# A nanobody against a plasmid stabilization protein from Actinophytocola

The surface this nanobody covers on the plasmid stabilization protein of Actinophytocola sp. comprises an N-terminal loop, a short β-strand and the neighbouring helices.

Target sequence: MSDSYSIEFRRSAEKALAKLDGRTRARILRNVAALADDPRPTGVKSLTGEHGLWRIRVGDYRVVYEIRDNELLVLVIRVAHRREVYRKH

Starting nanobody: QVKLEESGGGLVQAGGSLRLSCAASERTSKIEAMAWFRQAPGAEREFVAVIGWSANIAYYADSVKGRFTISRDNAKVTVYLQMNNLKREDTAVYFCAVSSRLGFSSEQEYFDYWGQGTQVTVSS

Here is the predicted structure of the unmutated complex.
Amino acid sequence: MSDSYSIEFRRSAEKALAKLDGRTRARILRNVAALADDPRPTGVKSLTGEHGLWRIRVGDYRVVYEIRDNELLVLVIRVAHRREVYRKH
Amino acid sequence: QVKLEESGGGLVQAGGSLRLSCAASERTSKIEAMAWFRQAPGAEREFVAVIGWSANIAYYADSVKGRFTISRDNAKVTVYLQMNNLKREDTAVYFCAVSSRLGFSSEQEYFDYWGQGTQVTVSS
Repeated sequence: MSDSYSIEFRRSAEKALAKLDGRTRARILRNVAALADDPRPTGVKSLTGEHGLWRIRVGDYRVVYEIRDNELLVLVIRVAHRREVYRKH
Repeated sequence: QVKLEESGGGLVQAGGSLRLSCAASERTSKIEAMAWFRQAPGAEREFVAVIGWSANIAYYADSVKGRFTISRDNAKVTVYLQMNNLKREDTAVYFCAVSSRLGFSSEQEYFDYWGQGTQVTVSS
């Protein structure tokens, strides 16, 4: 991985993942891990009005993250069910 | 706290194969990922491969993709590195490492615990 990003999780995102069943958590982690090689995958959304925030979809869940290109870092901010992510910015 | 013991290193001819093992013991810290790094004489330690513990996701350095395979045995708390088609530039001390933080990284600062290393020497 010559240009791979590190992936870190904000504590709130870690807690959200811990509450999910193992299958759902593993699926989300697999999709998040792919961001290490491609932090802006096809279909990613840049969140309007948010400084450098991005969102991917994994089933009914949304993963909000920040990309820090100068540090080669993806910081996962939030993991939430699609109905909850818009209410808890 | 995690104690790591590597094994399986040795001398091998170019084109050959080796399998490294790293067993974790004395575990008072959670294991989130295990990795292999290597250090050639006079060089900085470099990333080889990492595997996640809960999601079985692996990453590889570009220099080893297609030749090396990282795998794990959760019951034995052991990570393996199968090294095929070895080249002289693979000669190094190979270190096992553990991260206790959820995440994925090829940066050595991400890993909290380290083994003592096992020598791999590839002859021509």

Residues are numbered sequentially along each chain, without an antibody numbering scheme. At the outset, the binder's CDR3 runs along target strand residues S6 to F9, its CDR2 rests on helical L29, R30 and A33, and framework F47 touches target M1.

All structures and binding outcomes here are computed, with no affinity experiment behind them. Each variant is built on, and compared with, the working design, meaning the best so far.

## CDR3 beside the strand and helices

The first variant is L102K/Y110K. Binder L102 sits against target F9, E14 and L29, while Y110 grazes I7 and E8. The variant is predicted to underperform the starting design. No reliable pose emerges; burying a charge beside F9 and L29 could be costly, but the two mutations cannot be separated.

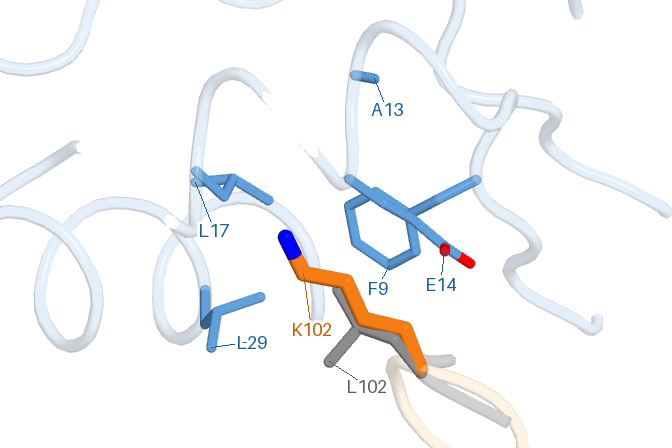
L102K laid onto the earlier pose near target F9, E14 and L29, with the old side chain gray, the new one orange and target residues blue. Only one of the repeated predictions is pictured each time, with dashes for its possible hydrogen bonds; a bond that most other predictions lack is treated as absent in the text.

E107R replaces a glutamate that only brushes target S6. After this mutation, the binder is predicted to bind tighter. R107 forms a salt bridge with target E8, and binder S105 and S106 gain hydrogen bonds to E8 and S6, although framework D62 now lies near the like-charged target D3. Charge complementarity probably explains the gain, and E107R joins the working design.

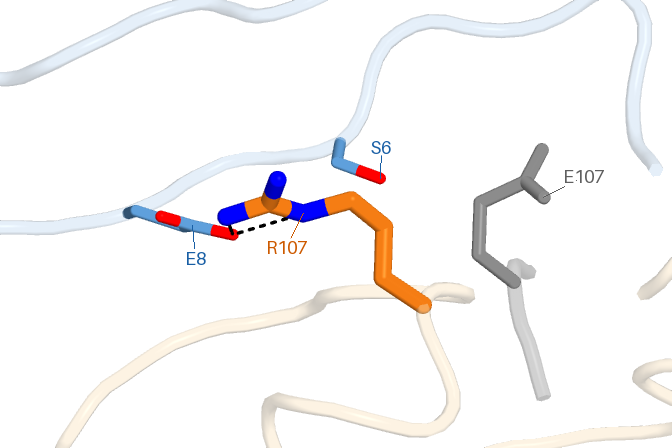
E107R with target S6 and E8.

L102W enlarges the leucine lying against target F9, E14 and L29. For this variant, the predicted strength of binding shrinks. Tryptophan keeps those partners and also reaches L17 and R25, so the contacts alone do not explain the loss; the ring may fit awkwardly.

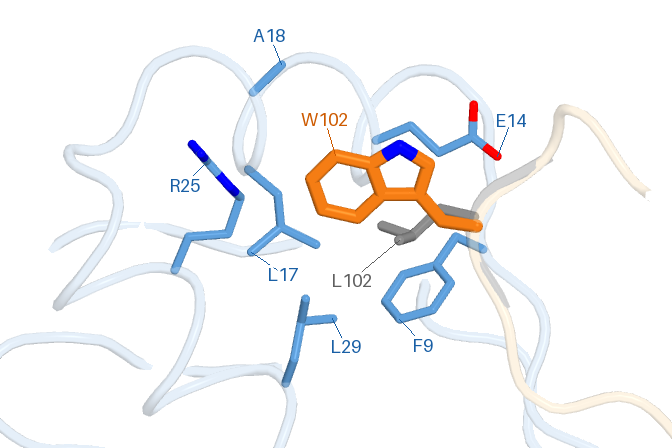
L102W among target F9, E14, L17, R25 and L29.

## The patch around target L29

A55L/L102S changes two residues that touch target L29, one in CDR2 and one in CDR3. The variant is predicted to perform like the working design and is not kept. In a shifted pose, L55 covers target F9, L17 and L29, while S102 makes a backbone hydrogen bond with F9 and another bond to E14. These contacts may offset the missing leucine.

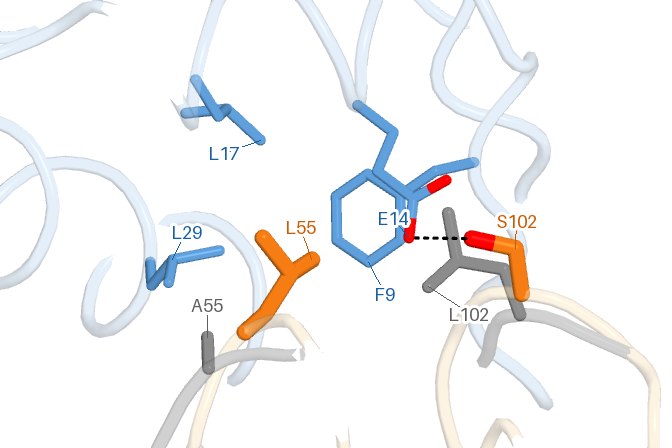
A55L/L102S near target F9, E14, L17 and L29, with the old binder laid onto the new pose.

A55L alone enlarges the alanine resting on target L29. The binder is expected to bind as before. Leucine still contacts only L29, apparently adding little, and the working design stays unchanged.

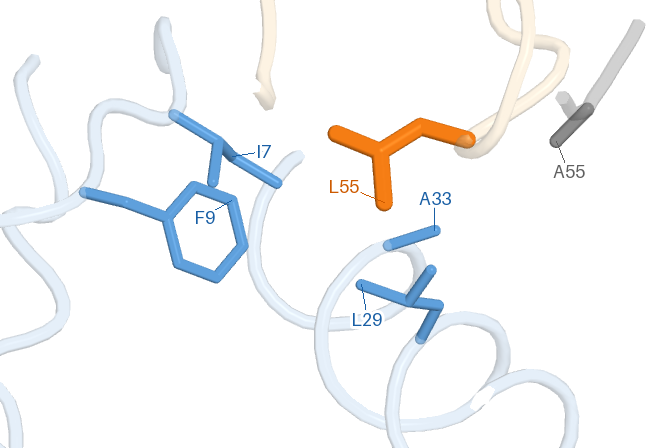
A55L near target I7, F9, L29 and A33, with the old binder laid onto the new pose.

## Along the target strand

G103R adds a side chain where glycine skims target I7 and F9. The predicted strength of binding persists, and the mutation is not retained. Arginine only grazes I7 and E8. New contacts, including binder R107 to the backbone of target E71, may balance the hydrogen bonds lost from S105 and S106.

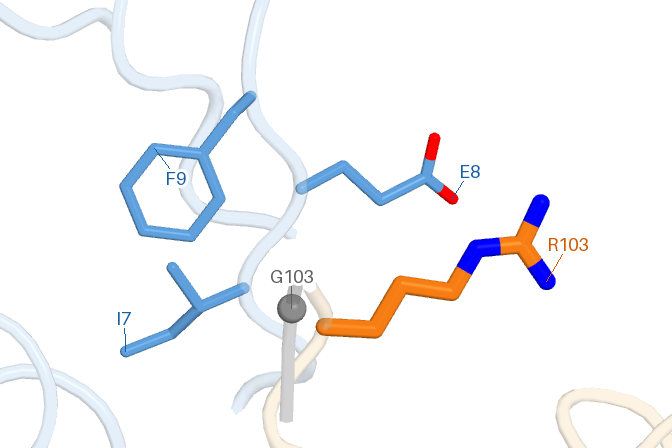
G103R beside target I7, E8 and F9.

L102M/S106Y alters both the leucine on target F9, E14 and L29 and a serine hydrogen-bonded to target S6. This variant is predicted to underperform the working design. Its pose is too uncertain to interpret, and neither mutation can be singled out.

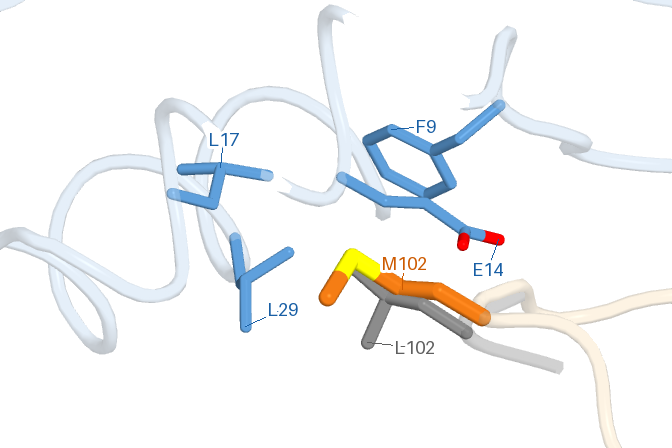
L102M with target F9, E14, L17 and L29.

A55L/S106R changes the alanine on target L29 together with that same serine. The binder is now expected to bind tighter. L55 remains on L29, while R106 keeps a backbone hydrogen bond to target S6 and reaches the backbone of S4. Since A55L alone is neutral, the gain appears to need R106, by itself or in concert with L55. Both are carried forward.

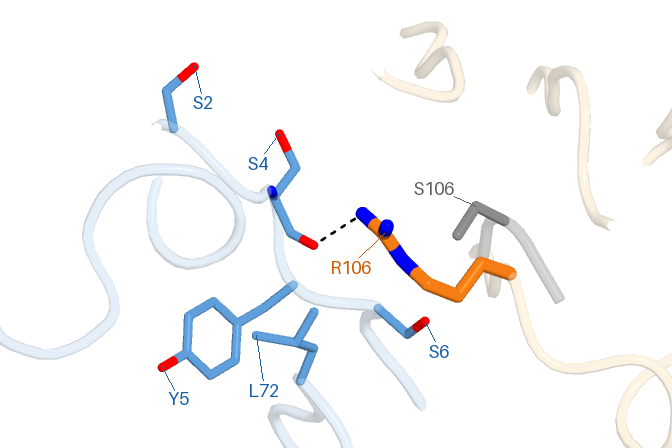
S106R near target S2, S4, Y5 and S6.

F104L replaces a phenylalanine that lies against target I7 and pairs with its backbone. The predicted strength of binding grows. L104 keeps the backbone bond but loses the side-chain contact, and binder Y59 leaves target A36, while L55 spreads onto I7, F9 and A33. The smaller residue plausibly lets CDR2 settle closer, and F104L is kept.

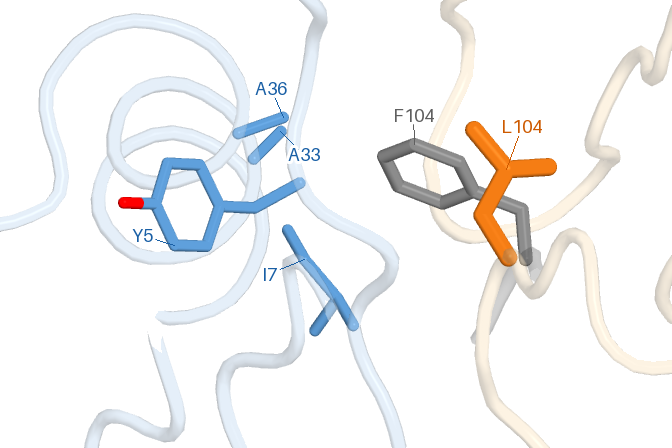
F104L with target Y5, I7, A33 and A36.

Y110F removes the hydroxyl from a ring now resting on target E8. The variant is predicted to outperform the working design and replaces it. F110 stays on E8, and binder S105 gains a hydrogen bond to target S6. The hydroxyl may have been shielded from water without a good partner, though the contacts do not establish this.

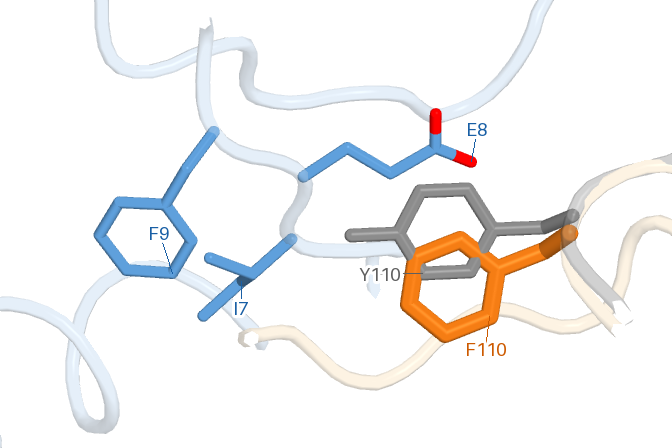
Y110F beside target I7, E8 and F9.

## Where CDR2 and CDR3 meet the helices

L102S, this time alone, removes a leucine that contacts target F9, E14 and L29 and makes a backbone hydrogen bond to E14. The binder is predicted to bind more loosely. Serine again bonds to F9 and E14, in a different pose. In this background, polar contacts apparently fail to repay the lost hydrophobic packing.

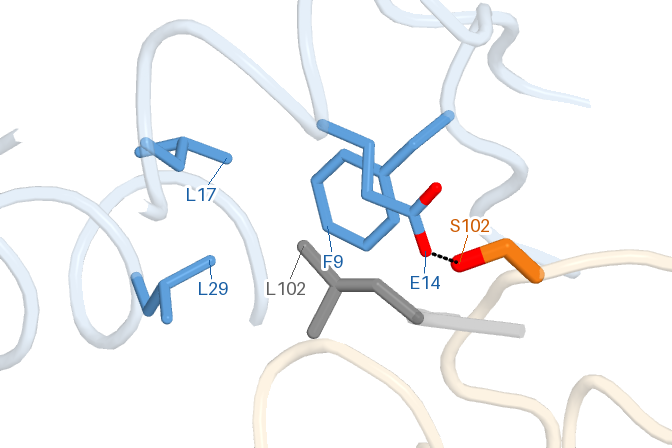
L102S with target F9, E14, L17 and L29.

G52I changes a CDR2 glycine with no stable target contact. The predicted strength of binding holds, and the mutation is not adopted. Isoleucine also lacks a steady partner, but the pose shifts: binder L55 trades target I7, F9 and A33 for A26, and I57 reaches L29. The exchange seems roughly even.

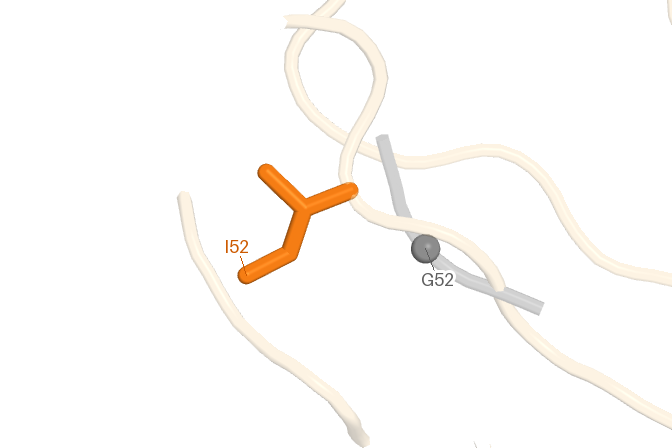
G52I, with no target residue close enough to be drawn.

S54L/L102S combines a change at a serine grazing target L29 with removal of the leucine on F9, E14 and L29. The variant is predicted to underperform the working design. The binder docks differently, with L54 against target E14 and S102 bonded to F9 and E14. L54 evidently does not rescue the loss seen with L102S alone.

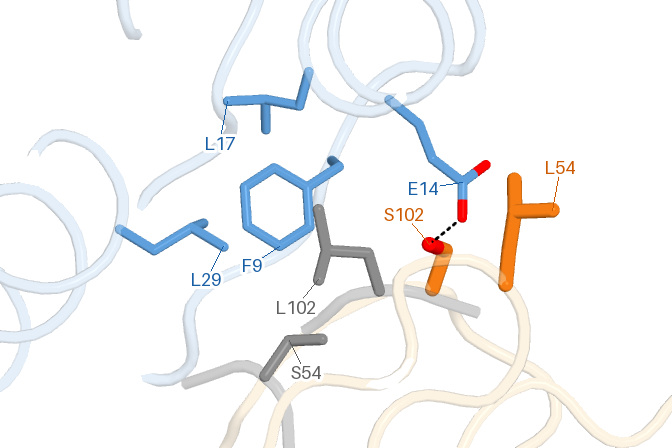
S54L/L102S near target F9, E14, L17 and L29.

L55R puts a charge where leucine covers target I7, F9, L29 and A33. Afterwards, the binder is expected to bind more loosely. Arginine merely brushes R30 and A33, and binder I57 loses A33 too. A charged group probably suits neither this hydrophobic patch nor the nearby target R30.

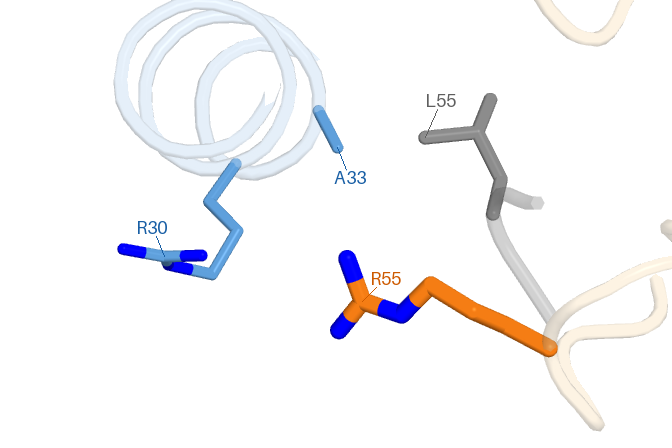
L55R near target R30 and A33, with the old binder laid onto the new pose.

S54L alone enlarges the serine at the edge of target L29. The predicted strength of binding shrinks. L54 does sit against L29, but binder L55 loses I7, suggesting that the added bulk disturbs its neighbour.

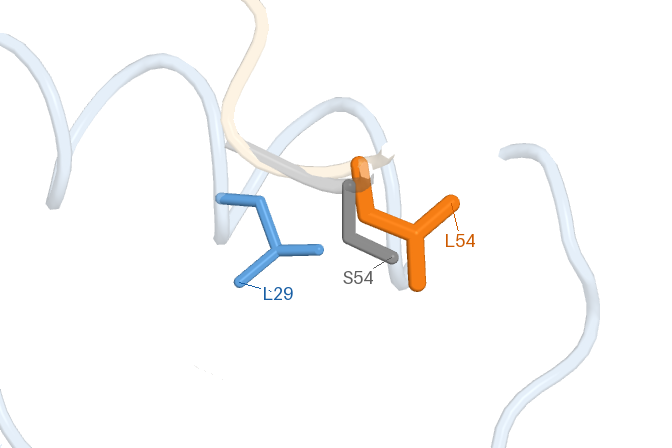
S54L beside target L29.

## CDR3 opposite target I7 and F9

G103I places a branched side chain where glycine lightly touches target I7 and F9. The variant is predicted to underperform the working design by a wide margin. I103 contacts target E8, the pose shifts, and binder L55 loses I7 and A33. The loop may struggle to accommodate isoleucine in its existing position.

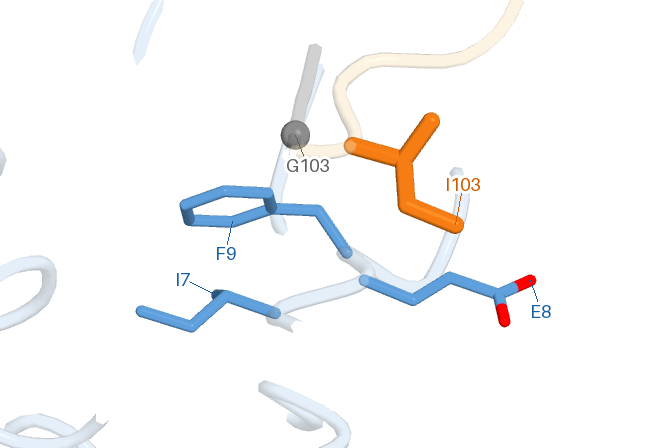
G103I with target I7, E8 and F9.

G103Q gives the same glycine a flexible, polar side chain. The binder is predicted to bind far more loosely. Glutamine only skims target I7 and E8, while binder L102 loses E14 and S105 loses its bond to E8. Because arginine is tolerated in an earlier background, size alone is an incomplete explanation; the remodelled loop may depend more on glycine.

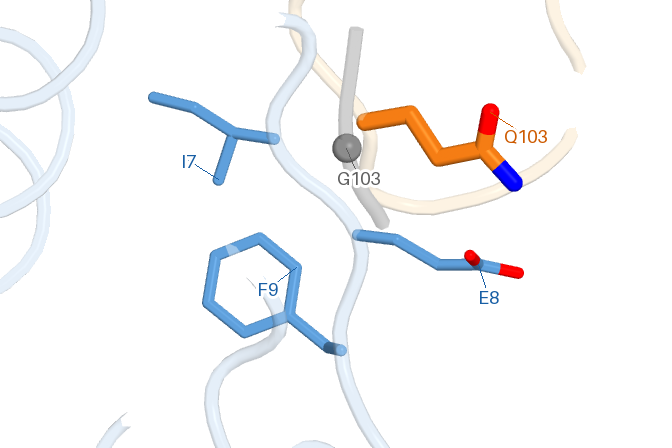
G103Q with target I7, E8 and F9.

## The resulting interface

The best design overall carries A55L/F104L/S106R/E107R/Y110F. It is predicted to bind far better than the starting nanobody, with a confidently modelled interface.

Final sequence: QVKLEESGGGLVQAGGSLRLSCAASERTSKIEAMAWFRQAPGAEREFVAVIGWSLNIAYYADSVKGRFTISRDNAKVTVYLQMNNLKREDTAVYFCAVSSRLGLSRRQEFFDYWGQGTQVTVSS

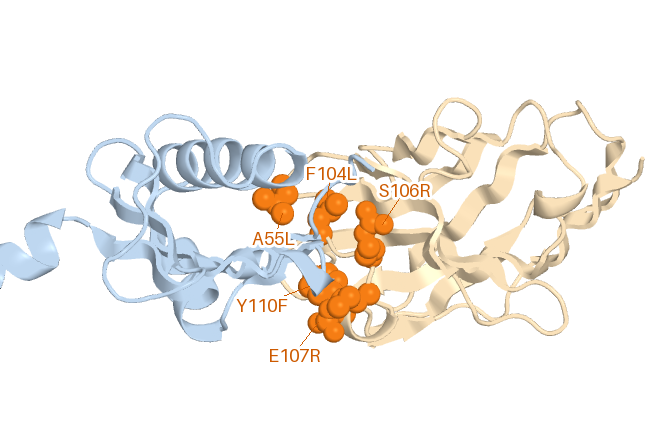
The final complex, with the target pale blue, the binder pale orange and side chains that differ from the start as orange spheres.

On the hydrophobic patch formed by target I7, F9, L29 and A33, the predictions favor moderately sized aliphatic side chains: binder L55 and L102, with I57 alongside. Along the strand, they favor leucine over phenylalanine at binder position 104, with its backbone bond to I7 preserved. Target E8 is served by a salt bridge from R107, a hydrogen bond from S105 and the ring of F110, while R106 and Y59 engage target S4 to S6.

The predictions argue against arginine at binder position 55, leucine at 54, and tryptophan or, in the final context, serine at 102. Glycine remains the safest choice at 103, where isoleucine and glutamine bring large predicted losses.